The target was an anti-sigma factor antagonist from Actinomycetota: MMAGQHTHDPHPDRIVHGMDRQPLAFRSAQDADESSLAVAGEIDMSTAESFYEQARALIDSRTSMLVLDLGEVTFCDSLGVAALVRIYKHAIAAGCRLRLTNLRSHVAHILEISGLDQVFEVEPA

The starting design was a 63-residue minibinder: MTPAERFLVDHLAELDRNIEIEKTKAANSGGILGMMYAHLVRTLKKLKALTQAELAAERRANA

The site on the target was mostly helical. One stretch ran from S78 to I92 and offered the nonpolar L79, V81, A82, V85 and Y88 alongside the basic R86 and K89. Another ran from H109 to S114 and led into a loop carrying G115, L116 and V119. The binder faced this surface with A4, F7, H11, L15 and N18 on helix 1, and L40, T43, L44, K46, L47, L50, E54 and E58 on helix 2.

All structures and outcomes here were computed, and experiments might show different effects on binding. Each mutant was compared with the parent, meaning the best design up to that point.

With F7Y/E54L/E58Y, the predicted affinity of the binder fell sharply, and the model could not place the mutant reliably. In the parent, F7 lay against the target's V85, Y88, L116 and V119, E54 formed salt bridges with R86 and K89, and E58 paired with K89. The mutant brought a hydroxyl to a nonpolar patch and removed the charges facing the basic residues, and either could have been costly.

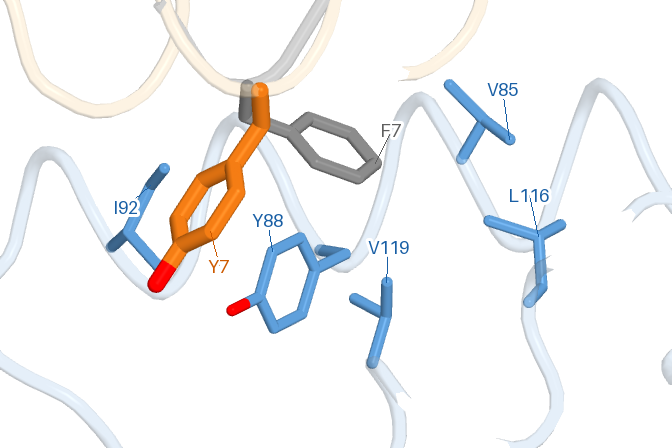
F7Y overlaid on the parent's pose near target V85, Y88, L116 and V119, with the old side chain gray, the new one orange and target residues blue. Here and below, any dashes link polar atoms that lie close in one sampled model; a bond that most other predictions lack is treated as absent in the text.

Against the target, the E58W mutant was predicted to perform worse than the parent. Its binding geometry was uncertain, but tryptophan cannot reproduce the salt bridge that E58 made with the target's K89, which suggested that charge was more useful here than bulk.

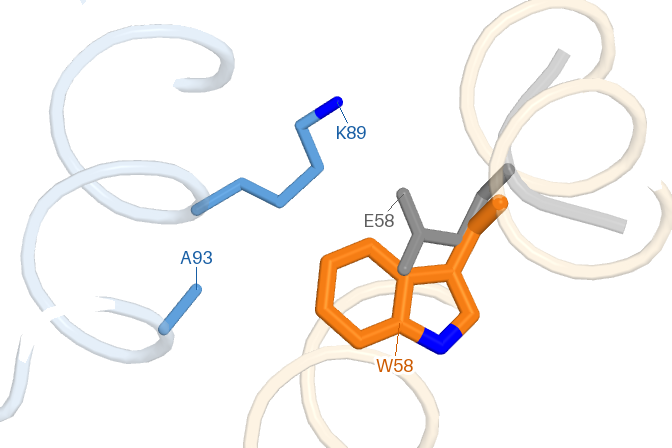
E58W beside target K89 and A93.

Introducing L8Y into the binder lowered its predicted affinity. L8, on helix 1, only grazed the target's V85 and K89. The mutant had no dependable pose, and such marginal starting contacts did not explain the loss.

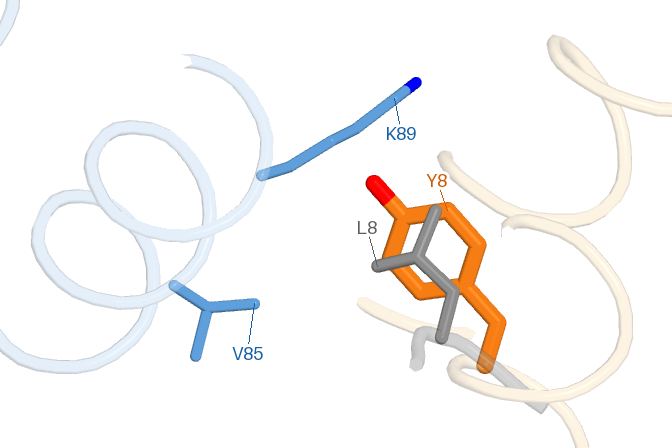
L8Y with target V85 and K89.

With K46N, the modelled affinity stayed about where it was. K46 on helix 2 rested against the target's S78, whereas the shorter asparagine hardly reached it. Neither that contact nor the positive charge seemed to matter much, and the parent was retained.

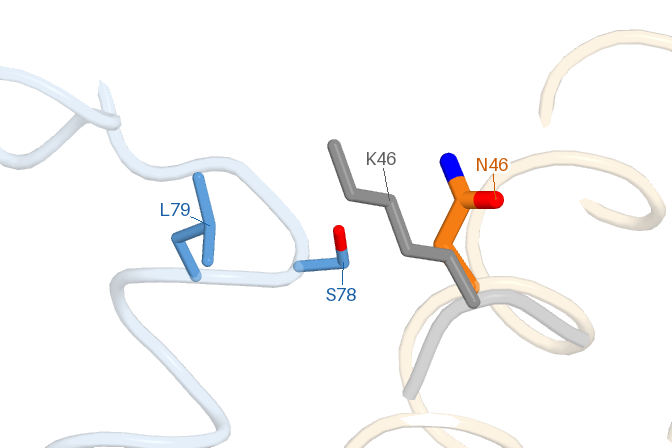
K46N next to target S78 and L79.

The L44F mutant was predicted to perform far worse than the parent. L44 packed against the target's I113 and S114, and no convincing complex emerged with phenylalanine. Both side chains are hydrophobic, so the size and shape of the ring were the likelier problem.

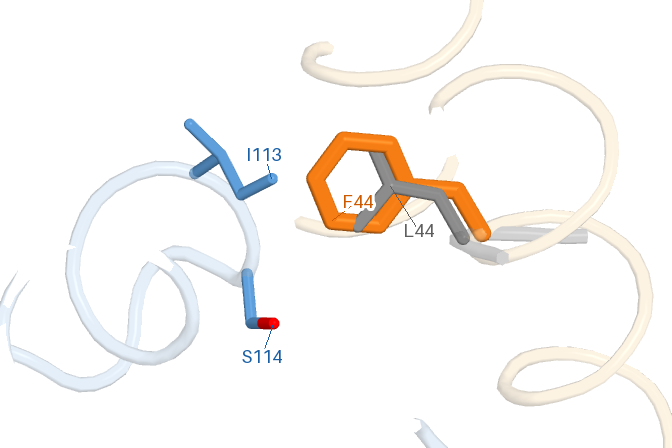
L44F superimposed on the parent's pose, with target I113 and S114.

Introducing L8Y/E14A/L40D raised the predicted affinity greatly, and this mutant became the parent. D40 kept the contact that leucine had made with the target's I113 and added a hydrogen bond to H109, whose imidazole can donate to a carboxylate. Nearby, the binder's T43 came to rest on I110. Y8 leaned on the target's K89, while the binder's E54 lost its packing and salt bridge with that lysine. A14 made no steady contact where glutamate had brushed S114 and G115. The new hydrogen bond was a plausible source of the gain, but the three replacements arrived together and none could claim it alone.

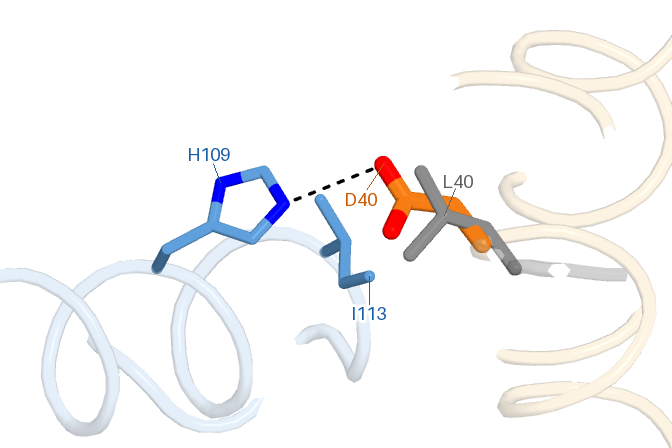
L40D with target H109 and I113.

With H11A/E22K/L50Y, the computed affinity dropped steeply, leaving no trustworthy pose. In the parent, H11 hydrogen-bonded to the target's S114 backbone and packed on L116, roles that alanine is too small and nonpolar to fill. Tyrosine added bulk where L50 fitted against S78, L79 and A82, and E22K reversed a charge at the fringe of I113. Their separate effects remained unknown.

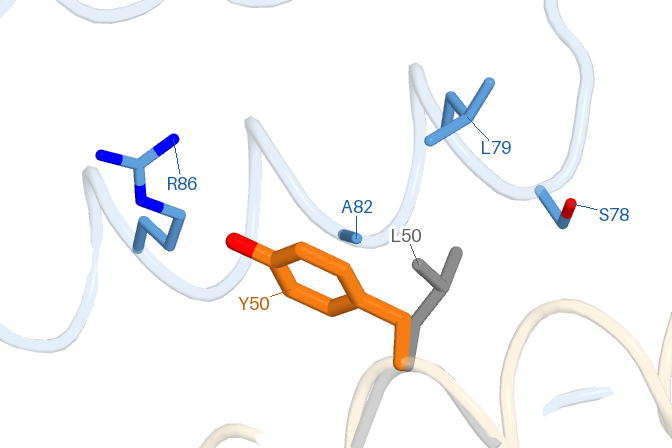
L50Y laid onto the parent's pose, with target S78, L79, A82 and R86.

The Y8F/H11D/L15V mutant also did far worse than the parent in the prediction, and its placement was unresolved. Y8F removed a hydroxyl from the ring beside the target's K89, H11D put a short acid in place of the histidine spanning S114 and L116, and L15V shortened a side chain resting on S114. A weaker hold around S114 was one possible explanation.

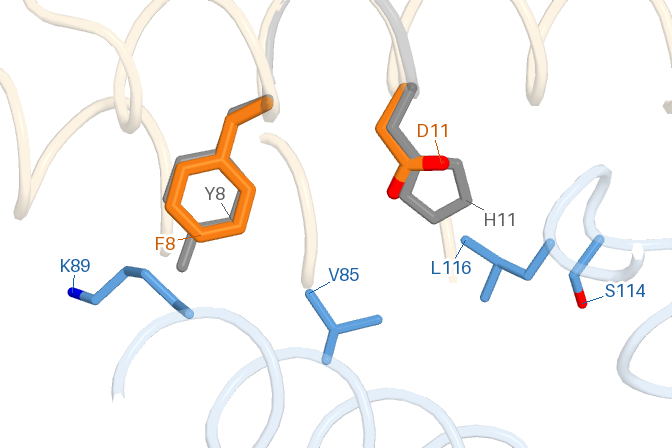
H11D and Y8F overlaid on the parent's pose, with target V85, K89, S114 and L116.

Introducing L47F lowered the predicted affinity markedly. Like leucine, the phenylalanine on helix 2 packed against the target's V81 and A82, and it also reached S114 and L116. However, the binder's H11 lost its hydrogen bond to the S114 backbone. The ring appeared to intrude on that part of the interface, showing that a side chain could touch more of the target and still be less favorable.

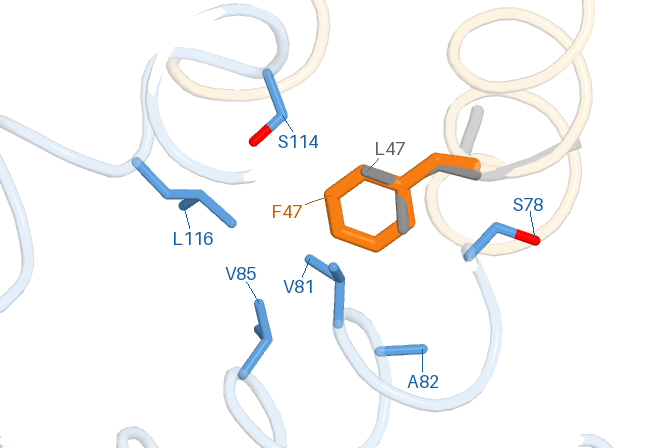
L47F among target V81, A82, S114 and L116.

With F7M/L44F/L47T, the expected affinity fell a long way, and the model found no reliable arrangement. Methionine replaced the flat ring lying on the target's V85, Y88 and V119, phenylalanine enlarged the side chain at I113 and S114, and threonine offered V81 and A82 a smaller, more polar partner. L44F had already been unfavorable alone, so little could be concluded about the other two.

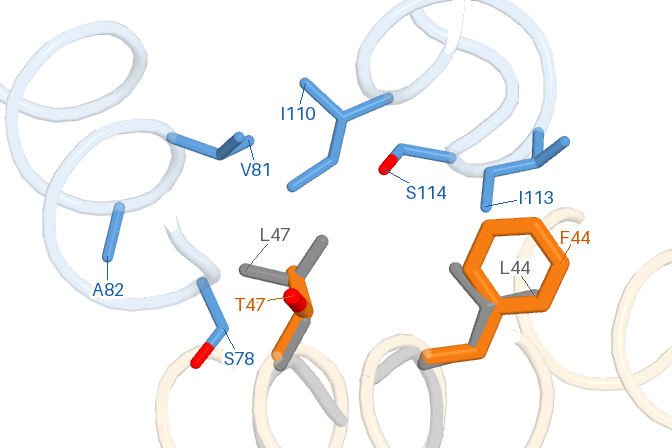
L44F and L47T superimposed on the parent's pose, with target V81, A82, I113 and S114.

Against the target, the L44R mutant was predicted to perform much worse than the parent. Arginine brought a long, charged side chain to where leucine met the target's I113 and S114, and the complex became ill-defined. Together with L44F, this pointed to a snug space suited to a medium-sized aliphatic residue.

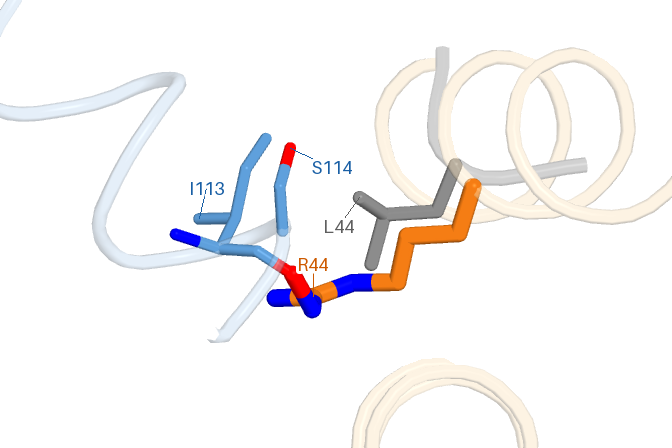
L44R beside target I113 and S114.

Introducing E22I raised the predicted affinity, and the replacement was carried forward. Glutamate at this helix 1 position had scarcely touched the target's I113, whereas isoleucine packed against it. Covering more of that hydrophobic side chain with a nonpolar partner probably accounted for the gain.

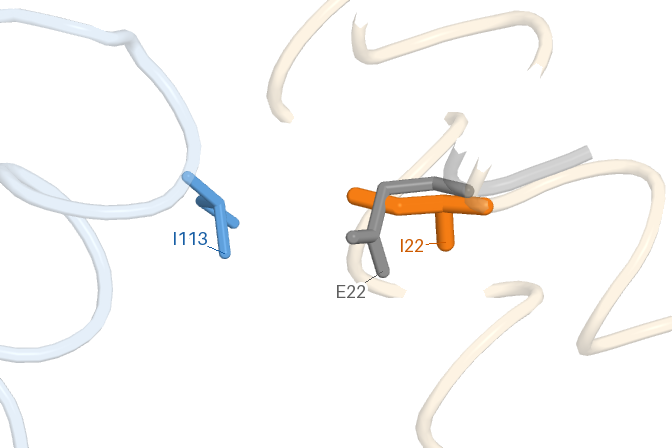
E22I next to target I113.

With D40E, the modelled affinity fell. Glutamate preserved the hydrogen bond to the target's H109 and the contact with I113, but it no longer packed on H109, and the binder's T43 lost I110. The charge was unchanged, so the extra methylene presumably spoiled the close fit of helix 2.

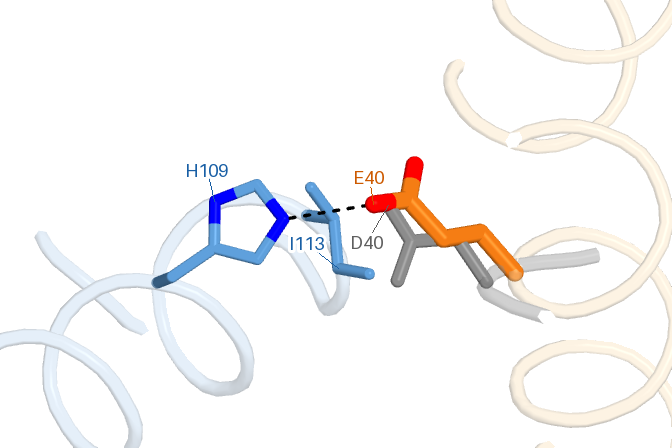
D40E with target H109 and I113.

The F7G mutant was computed to perform far worse than the parent. Glycine kept none of the ring's steady contacts with the target's V85, Y88 and V119. The loss of this hydrophobic packing was the likely cause, although glycine also tends to destabilize a helix.

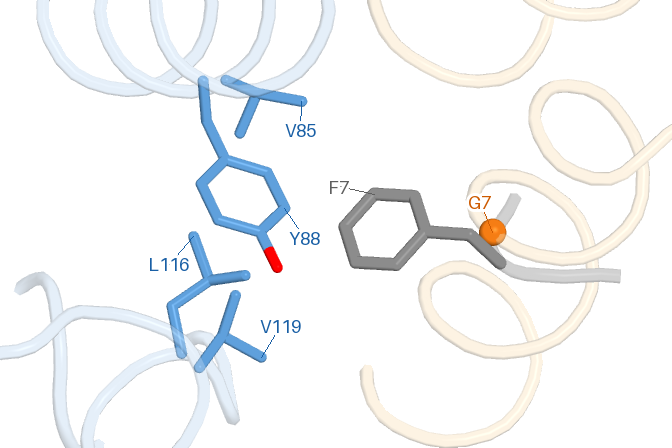
F7G facing target V85, Y88, L116 and V119.

Introducing N18I strongly lowered the predicted affinity. N18 hydrogen-bonded to the backbone of the target's I113, while isoleucine could only pack against that residue. Backbone groups near the end of a helix often need a polar partner, and nonpolar contact apparently could not make up for losing one.

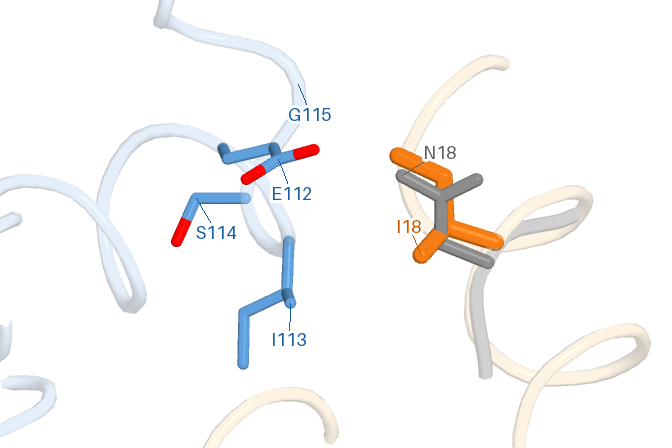
N18I beside target E112, I113, S114 and G115.

With H11L/D40F/L47N, the predicted affinity dropped heavily, and no pose could be trusted. The new side chains at 11 and 40 could not hydrogen-bond to the target's S114 backbone or H109, while N47 presented an amide to the nonpolar V81 and A82. Each looked mismatched, but the mutant did not show which mattered most.

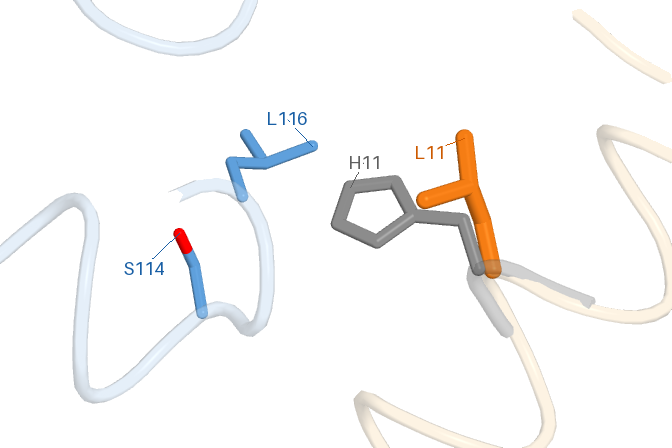
H11L laid onto the parent's pose, with target S114 and L116.

The L15D/N18Q/I22L mutant was predicted to fall far short of the parent, with its position on the target left uncertain. Aspartate put a charge where L15 packed on the target's S114, glutamine lengthened the side chain bonded to the I113 backbone, and leucine changed the branching against I113. The two conservative replacements could not be judged apart from L15D.

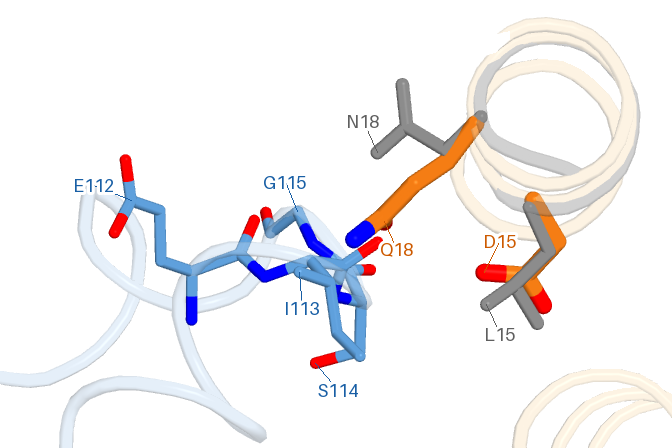
N18Q and L15D overlaid on the parent's pose, with target E112, I113, S114 and G115.

Introducing Y8L raised the predicted affinity, and this return to the original residue gave the new parent. Leucine only skimmed the target's V85 and K89, but the binder's E54 regained its packing and salt bridge with K89. Tyrosine had probably competed with E54 for that lysine. This agreed with the loss from L8Y alone and suggested that the earlier triple mutant had improved despite its tyrosine.

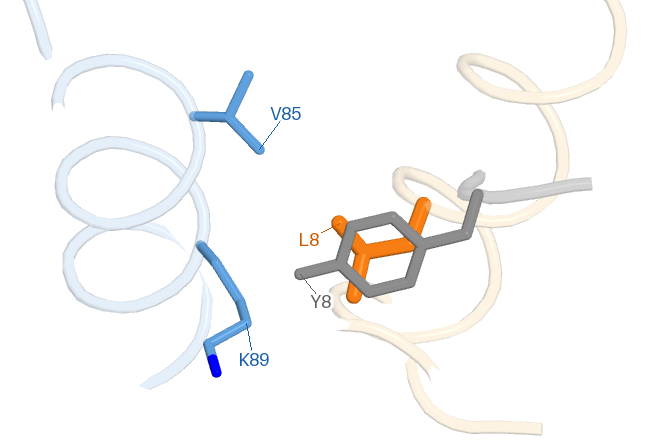
Y8L with target V85 and K89.

With D40V, the computed affinity fell sharply. Valine could not hydrogen-bond to the target's H109 and made only glancing contact with I113. The binder's I22 also lost I113, and T43 lost I110. As with D40E, the effect spread to other residues, implying that aspartate helped seat this whole end of the interface.

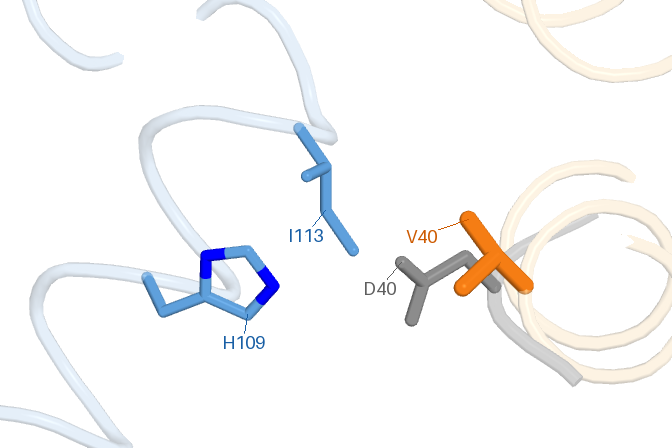
D40V next to target H109 and I113.

The best design overall carried E14A/E22I/L40D. It was predicted to bind far better than the starting design, with a confidently modelled interface.

Its sequence was: MTPAERFLVDHLAALDRNIEIIKTKAANSGGILGMMYAHDVRTLKKLKALTQAELAAERRANA

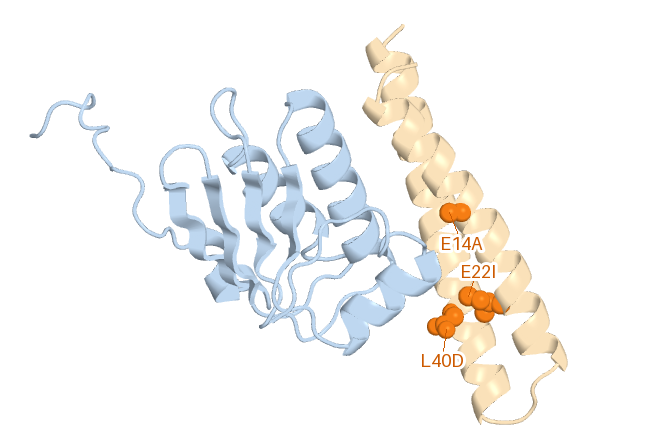
The final complex, with the target pale blue, the binder pale orange and the side chains that differ from the start as orange spheres.

For this target, the predictions favored closely fitted hydrophobic side chains combined with well-placed polar ones. The nonpolar contacts came from phenylalanine at binder position 7 against the target's V85, Y88, I92, L116 and V119, leucine at 44 against I113 and S114, leucine at 47 against V81 and A82, and isoleucine at 22 against I113. Leucines at 15 and 50 added packing, though neither was replaced alone.

The favored polar partners were asparagine at 18 for the target's I113 backbone, the short aspartate at 40 for H109, and glutamate at 58 for K89. Histidine at 11 bonded to the S114 backbone and glutamate at 54 paired with R86 and K89, but the support for these two was less direct. Position 46 tolerated asparagine, and the contribution of alanine at 14 was never isolated.

The predictions argued against phenylalanine at 44 or 47, arginine at 44, removing the ring at 7, lengthening the acid at 40, and placing tyrosine at 8 beside the target's K89. More generally, they disfavored gaining nonpolar contact at the expense of a hydrogen bond or salt bridge.